The target was a putative membrane protein from the CS clade.

Target sequence: MGARLMFHCLLELDRLAAEGAPTRGLVENVVLLGAPVSCRPERWAAARSVVAGRLVNAYSVNDWSLQILFRAHSASSLYTAAAGCWRVGCPGVEDVNVSRVIRSSDDYVTRIEDVLDAINLTGA

Starting binder sequence: QPKPVVRIEDGKLYIIVLPEISPEEFIKRFKEFSKELKKSKSYKEKEISKRLSKIIKVLEKVYKREFQ

The two are predicted to dock like this:
């Protein structure tokens, strides 16, 4: 749900920028892990446009708990997958496949260093 | 146990969103990080803190509109 909030924040920043507010450049780099939002590219293009640096979608095709959760929230999601379960394919969005190490949403916490390594964001 | 939702790596701001974090906890963690940066003597960290404050206002607006 927090990833959904952040994603909608990016959409709002884009909307405000289109209205002339100086919101471009506020957000440098965003990494969404197992995001429960549609992988459909239209909204991702808007989100991409306000992120000055990297916009990363870390996904696992093995994350069945996310797929169930996403379908439970919207009937229209029967025709699409969650971005956290599948690649978005939007230019400028980095789709990083972490299926090898993530089999449920809980794995992101326990395997976070492996995930950060896969996105070339090494912690200490 | 939720690790930082905001991280500075190589002088760059990263917002990292774990899948199970609630909207309320996300905003809380974001505010905590912003508060820590306001205490910094670093020009770069103070600049980032100003941006975080603006982002927090938008997060709260979206939260009230979409998640209430």
């Amino acid at each position: 749900m927090g990833a959904r909030l952040m994603f909608h924040c990016l959409l709002e920043l884009d909307r405000l920028a289109a209205e002339g507010a100086p919101t471009r450049g506020l957000v440098e780099n965003v990494v969404l892990l197992g995001a429960p939002v549609s992988c459909r590219p239209e909204r991702w293009a808007a989100a991409r446009s306000v992120v000055a640096g990297r916009l990363v979608n870390a996904y696992s095709v093995n994350d069945w708990s996310l797929q169930i959760l996403f379908r439970a929230h919207s009937a229209s999601s029967l025709y699409t997958a969650a971005a956290g379960c599948w690649r978005v394919g939007c230019p400028g969005v980095e789709d990083v496949n972490v299926s090898r190490v993530i089999r449920s949403s809980d794995d992101y916490v326990t395997r976070i260093e492996d995930v950060l390594d896969a996105i070339n964001l090494t912690g200490a | 146990q939720p690790k930082p939702v905001v991280r500075i790596e190589d002088g760059k701001l990263y917002i990292i969103v774990l899948p199970e974090i609630s909207p309320e906890e996300f905003i809380k963690r974001f505010k905590e990080f912003s508060k820590e940066l306001k205490k910094s003597k670093s020009y770069k960290e103070k600049e980032i803190s100003k941006r975080l404050s603006k982002i927090i206002k938008v997060l709260e607006k979206v939260y009230k509109r979409e998640f209430q």

Every structure and outcome described here was predicted computationally, and binding was never measured.

## Design 1: positions 12 and 13

The first design introduced Lys12→Trp/Leu13→Phe into the binder's second strand. Lys12 had grazed the target's Glu28 and Asn29, while Leu13 lay against Glu28 and hydrogen-bonded to both through its backbone. The modelled interface was essentially unchanged, and the starting sequence remained the current lead. Trp12 rested on target Glu28 and Phe13 reached Val27. The backbone bonds persisted and probably mattered more than the added aromatic surface.

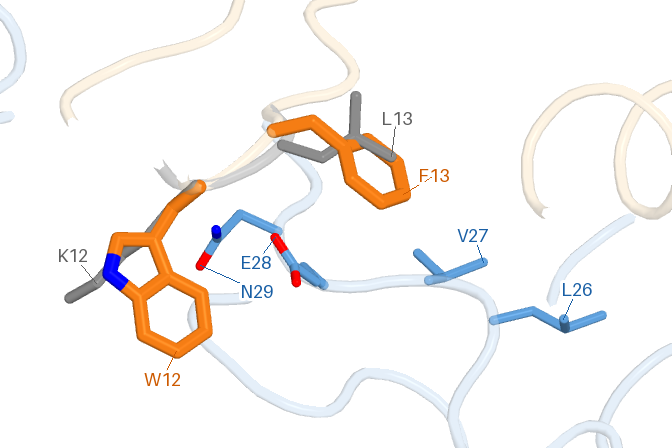
Leu13→Phe and Lys12→Trp beside target Leu26, Val27, Glu28 and Asn29, with old side chains in gray, new ones in orange and target residues in blue. In every panel, a dashed line is a polar contact in that particular model; some don't hold up in repeat predictions, and the text doesn't count them.

## Design 2: positions 7 and 18

Arg7→Met/Leu18→Glu altered both binder strands. Arg7 had only brushed the target's Leu116 and Gly123, whereas Leu18 sat against Leu33 and Tyr108. The predicted effect was neutral, and neither edit was kept. Met7 found no stable partner, and Glu18 merely skimmed target Leu33 and Val109. Exchanging a hydrophobic contact for a charge without evident cost suggested that position 18 contributed little.

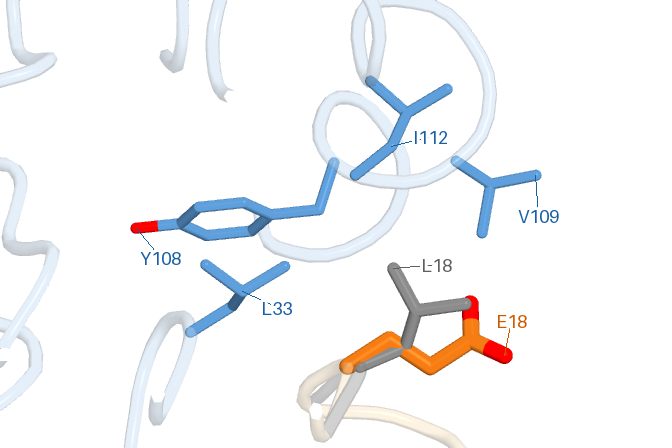
Leu18→Glu with target Leu33, Tyr108, Val109 and Ile112.

## Design 3: positions 9 and 16

In Glu9→Gln/Ile16→Met, both original residues had touched the target's Leu121, and Ile16 also covered Val31 and Leu33. By the model, this design was about as likely to bind as the current lead, which stayed. Gln9 hydrogen-bonded to the backbone of target Leu121. Met16 kept Val31 but traded its other partners for Leu116, and binder Leu18 lost target Tyr108. Gains and losses may have cancelled.

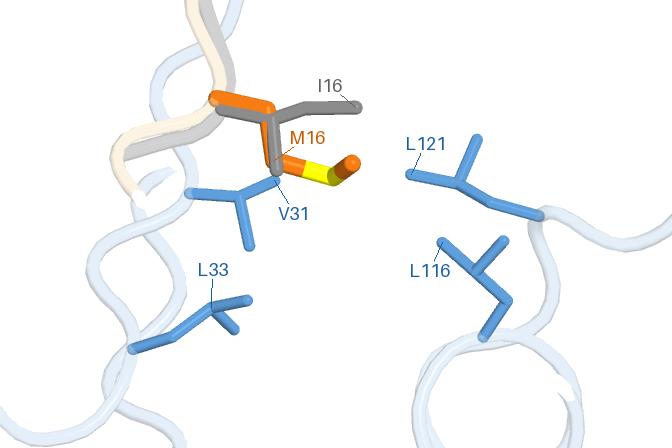
Ile16→Met with target Val31, Leu33, Leu116 and Leu121.

## Design 4: positions 15 and 58

Ile15→Phe/Val58→Thr changed the binder's second strand and second helix. Ile15 had contacted the target's Met6 and paired with the backbone of Asn29 and Val31; Val58 lay against Cys9, Glu12 and Leu13. The edits were predicted to destabilize the complex and were discarded. Phe15 added target Val27 and Thr58 kept the same neighbours, so lost contacts were not the explanation. The ring may have crowded the interface, or the threonine hydroxyl may have suited its largely nonpolar surroundings poorly.

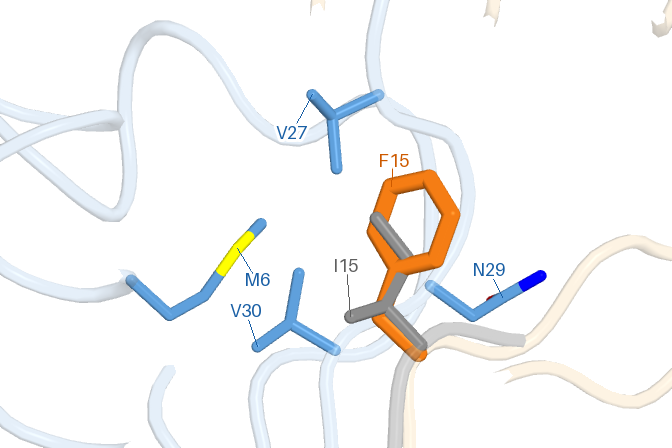
Ile15→Phe with target Met6, Val27, Asn29 and Val30.

## Design 5: positions 59 and 63

Both edits in Leu59→Met/Tyr63→Phe fell in the binder's second helix, where Leu59 had met the target's Leu5, Met6 and Cys9, and Tyr63 just reached Leu5. The score was comparable, leaving the current lead in place. Met59 retained target Met6 and Cys9 but lost Leu5, and Phe63 remained marginal. Both replacements preserved hydrophobic character, which probably explained the tolerance.

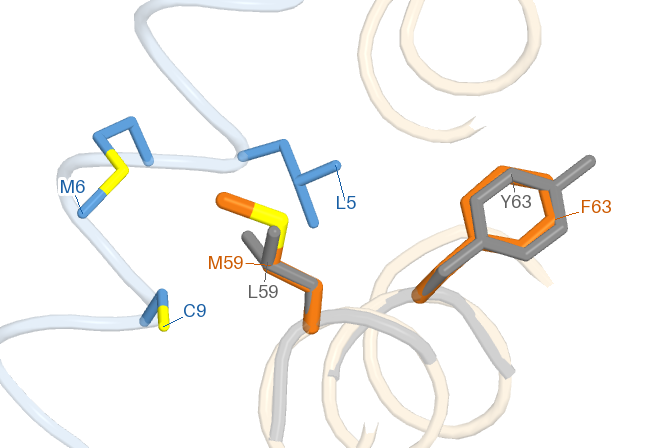
Leu59→Met and Tyr63→Phe with target Leu5, Met6 and Cys9.

## Design 6: positions 19 and 65

Pro19→Thr/Arg65→His followed. Pro19, in the loop after the binder's second strand, had touched the target's Leu33, Gly34, Ser105 and Tyr108. Arg65 formed a salt bridge with target Glu12, close to the like-charged Arg15. The modelled interface neither improved nor deteriorated, and the edits were dropped. Thr19 made backbone hydrogen bonds with target Met1 and Leu33 and also bonded to Gly34, while His65 disengaged. A gain in the loop could have been offset by the lost salt bridge.

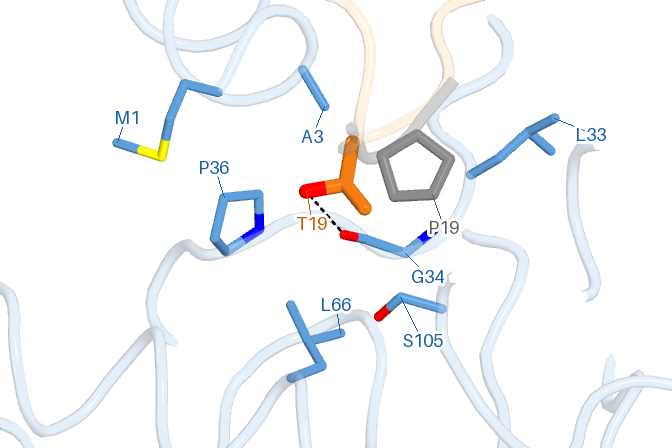
Pro19→Thr with target Met1, Leu33, Gly34 and Ser105.

## Design 7: positions 7 and 13

Arg7→Leu/Leu13→Tyr replaced the binder arginine that skirted target Leu116 and Gly123, and the leucine beside target Glu28. No appreciable change in stability was predicted, so the current lead stood. Leu7 reached target Leu121, and Tyr13 hydrogen-bonded to the backbone of Leu26 and Glu28 while staying paired with Asn29. Binder Leu18 lost target Leu33. The new contacts may have been too peripheral to matter.

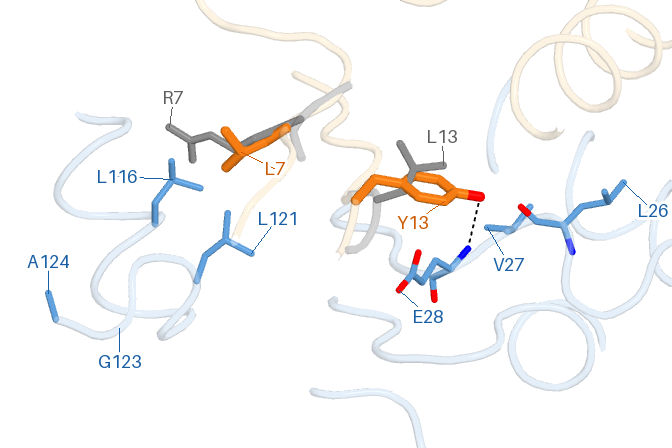
Leu13→Tyr and Arg7→Leu with target Leu26, Glu28, Leu116 and Leu121.

## Design 8: positions 17 and 67

Val17→Ala/Phe67→Leu shortened two hydrophobic binder side chains. Val17 had contacted the target's Gly2, Ala3, Met6 and Leu32, and Phe67 covered Met1, Arg4 and Leu5. The design scored level with the current lead and was not adopted. Leu67 made no lasting contact, but Ala17 lost only target Gly2 and kept the backbone bonds to Val31 and Leu33. Strand pairing appeared more important than side-chain size here.

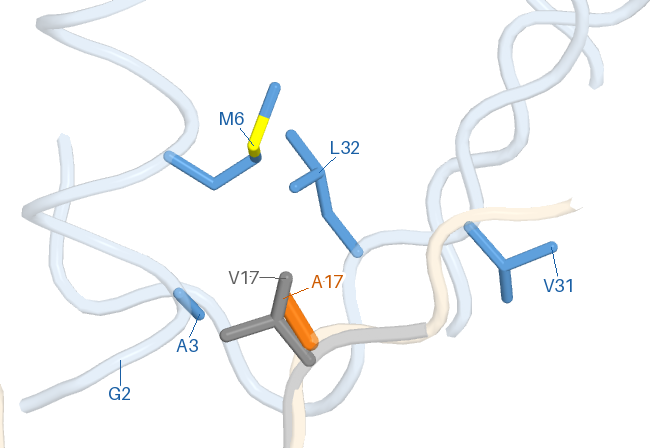
Val17→Ala with target Gly2, Ala3, Met6, Val31 and Leu32.

## Design 9: positions 15 and 63

Ile15→Val/Tyr63→Asp revisited the binder isoleucine against target Met6 and the tyrosine at the fringe of target Leu5. Binding was no more or less likely by the model, and the current lead was retained. Val15 preserved the Met6 contact and strand pairing, as might be expected of another β-branched residue. Asp63 hardly engaged the target, which probably made its charge tolerable.

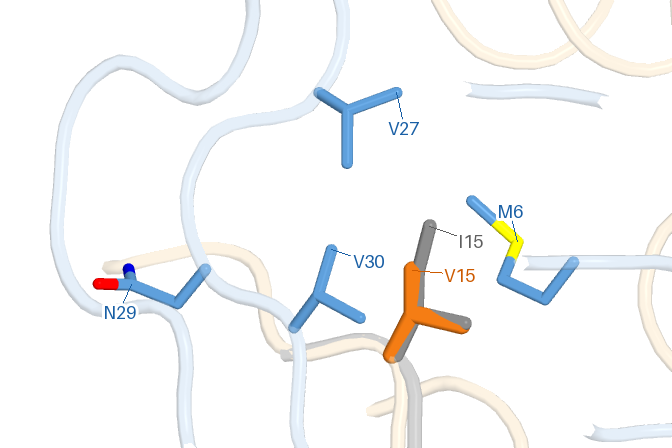
Ile15→Val with target Met6, Val27, Asn29 and Val30.

## Design 10: positions 19 and 20

Pro19→Gly/Glu20→Asn remodelled the binder loop. Pro19 had rested among the target's Leu33, Gly34, Ser105 and Tyr108, and Glu20 touched Ser105 near the negatively charged Asp106. The modelled interface improved, and this design became the current lead.

Gly19 formed backbone hydrogen bonds with target Met1 and Leu33, and Asn20 made only light contact. Elsewhere, binder Ile21 settled against target Gly2, and binder Glu66 bonded to target His8. Removing proline frees a backbone NH, but Thr19 had made the same backbone bonds without a net gain. Glycine's flexibility, relief of the repulsion with Asp106, or the retention of binder Arg65 might therefore have made the difference.

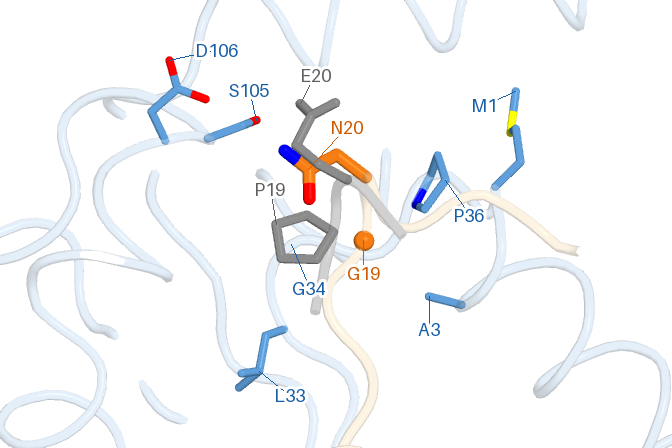
Pro19→Gly and Glu20→Asn with target Met1, Leu33, Gly34, Ser105 and Asp106.

## Design 11: positions 9 and 26

Glu9→Val/Phe26→Leu was built on that lead, in which binder Glu9 only grazed the target's Leu121 and Thr122. Phe26, in the binder's first helix, contacted target Met6. The pair was predicted to stabilize the complex and was carried forward.

Val9 remained marginal, but Leu26 met target Gly2 and Leu5 as well as Met6. Binder Pro23, Phe30 and Tyr14 gained target Gly2, Met6 and Val31, respectively. The smaller leucine plausibly let the two proteins' helices nest more closely, although a contribution from valine, which favors strands, could not be excluded.

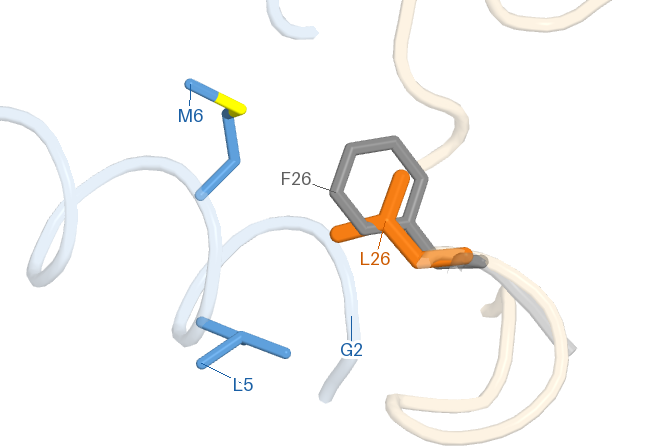
Phe26→Leu with target Gly2, Leu5 and Met6.

## Design 12: positions 7 and 23

Arg7→Tyr/Pro23→Lys came next. In the current lead, Arg7 touched the target's Ala124, and Pro23 sat against Met1, Gly2 and Leu5. The predicted effect was negative, and the edits were set aside. Tyr7 lacked a steady contact, and Lys23 lost target Gly2. A compact proline may have suited the start of the binder's first helix better than a long, charged chain, though the two edits were not separated.

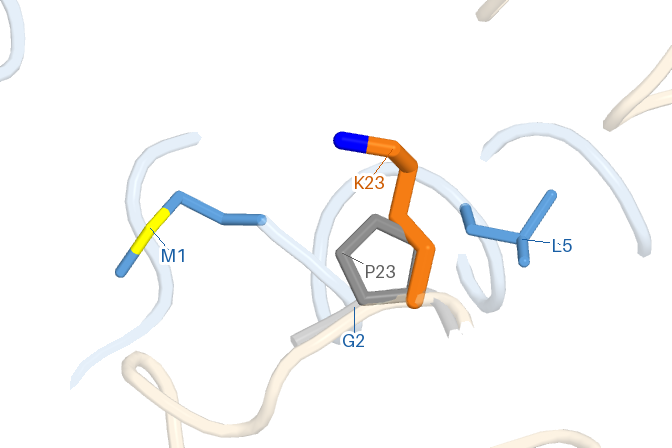
Pro23→Lys with target Met1, Gly2 and Leu5.

## Design 13: positions 13 and 63

Leu13→Asn/Tyr63→Ile replaced the binder residues lying against target Glu28 and Leu5, respectively. This design was inferior by the score and did not displace the current lead. Both new residues kept those contacts, yet binder Pro23, Leu26 and Arg51 lost their packing with target Leu5, Met6 and Glu28, respectively. Since position 63 had tolerated Phe and Asp, the likelier cause was asparagine, whose low strand propensity could have unsettled the binder.

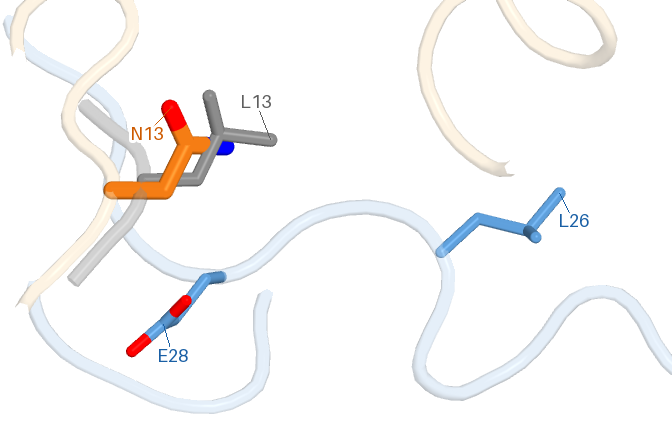
Leu13→Asn with target Leu26 and Glu28.

## Design 14: positions 18 and 65

Leu18→His/Arg65→Lys changed the binder leucine against target Leu33 and Tyr108, and the arginine bridging to target Glu12. The predicted effect was negligible, and the current lead was unchanged. His18 kept only Leu33, Lys65 made no stable contact, and binder Asn20 bonded to the backbone of target Ser105. The salt bridge seemed dispensable, perhaps because the nearby target Arg15 offset its benefit.

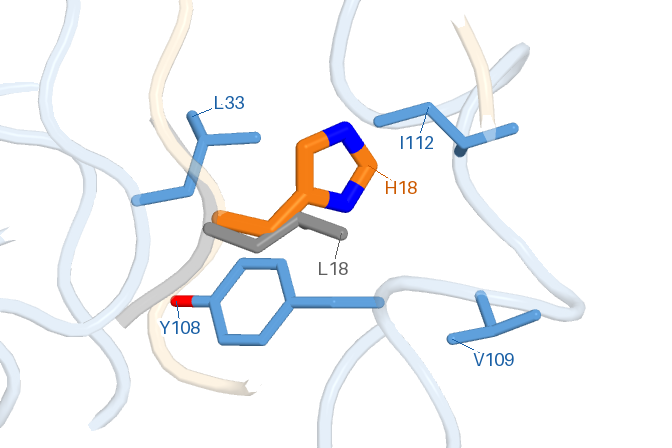
Leu18→His with target Leu33, Tyr108, Val109 and Ile112.

## Design 15: positions 13 and 18

Leu13→Thr/Leu18→Ser put small polar residues in place of binder leucines that had contacted target Glu28 and the Leu33–Tyr108 patch, respectively. The modelled interface held steady, and neither edit was retained. Thr13 kept its backbone bonds and added a hydrogen bond to target Glu28, while Ser18 made only glancing contacts. Polarity itself thus seemed acceptable at position 13, at least in a strand-favoring residue.

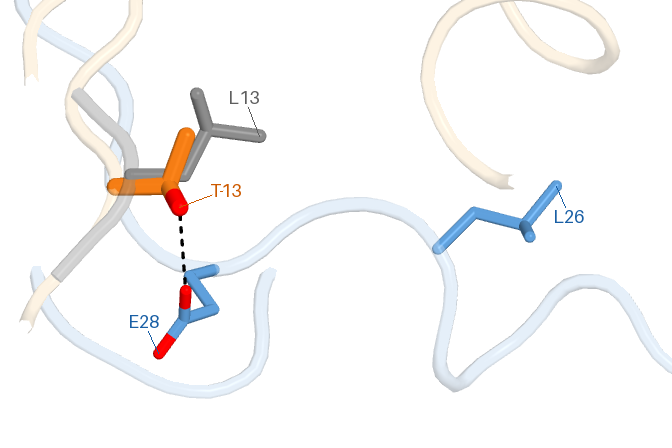
Leu13→Thr with target Leu26 and Glu28.

## Design 16: positions 7 and 26

Arg7→Gln/Leu26→Phe restored the starting residue at binder position 26. Arg7 had touched the target's Ala124, and Leu26 spanned Gly2, Leu5 and Met6. By the model, this design was less likely to bind, and it was rejected. Gln7 disengaged and Phe26 reached only Met6, while binder Pro23, Phe30 and Tyr63 lost target Gly2, Met6 and Leu5, respectively. This reversal of the helical packing supported a preference for leucine, though the loss of Arg7 may also have contributed.

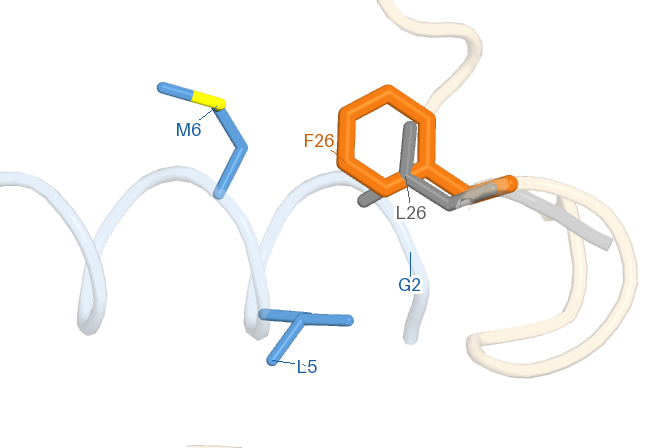
Leu26→Phe with target Gly2, Leu5 and Met6.

## Design 17: positions 13 and 14

Leu13→Asn/Tyr14→Phe altered adjacent residues of the binder's second strand. Leu13 had paired with the backbone of target Asn29, and Tyr14 lay across Asn29, Val31 and Leu121. The modelled interface deteriorated, so the current lead was kept. Asn13 hydrogen-bonded to target Glu28 but lost the backbone-to-backbone pairing with Asn29. Phe14 lost Val31, and binder Arg51 drew away from target Gly25 and Glu28. Asparagine was again the suspect, although it was never tested alone.

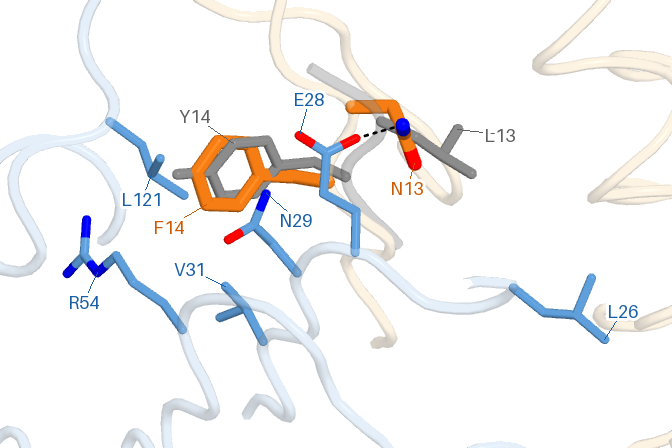
Tyr14→Phe and Leu13→Asn with target Glu28, Asn29, Val31 and Leu121.

## The resulting binder

Design 11 was the best overall, carrying Glu9→Val/Pro19→Gly/Glu20→Asn/Phe26→Leu. It was far superior to the starting binder by the score, and its interface was predicted with confidence.

Final binder sequence: QPKPVVRIVDGKLYIIVLGNISPEELIKRFKEFSKELKKSKSYKEKEISKRLSKIIKVLEKVYKREFQ

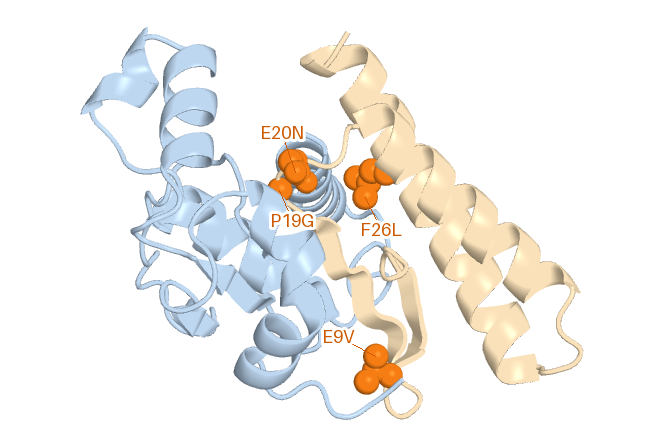
The final complex, with the target in pale blue, the binder in pale orange and side chains that differ from the start as orange spheres.

## What the predictions favored

The predictions favored a binder whose residues 13 to 17 paired with the target strand from Asn29 to Leu33. Strand-compatible residues suited this segment: Leu, Phe, Tyr or Thr at 13, Ile or Val at 15, and hydrophobic side chains at 14 and 16, over target Val31. The following loop did best with Gly19 bonding to target Met1 and Leu33, and an uncharged residue at 20 near target Asp106.

The target helix bearing Gly2, Leu5, Met6 and Cys9 was best served by close-fitting nonpolar side chains at binder positions 23, 26, 58, 59 and 62, with Leu preferred at 26. Binder Arg51 and Lys61 complemented target Glu28 and Glu12, although neither was varied. Binder positions 18, 63, 65 and 67 tolerated change.

On the evidence of paired edits, the predictions argued against Asn at binder position 13 and Phe at 26. More tentatively, they disfavored Phe at 15, Thr at 58, Lys at 23 and the removal of Arg7 once it contacted target Ala124.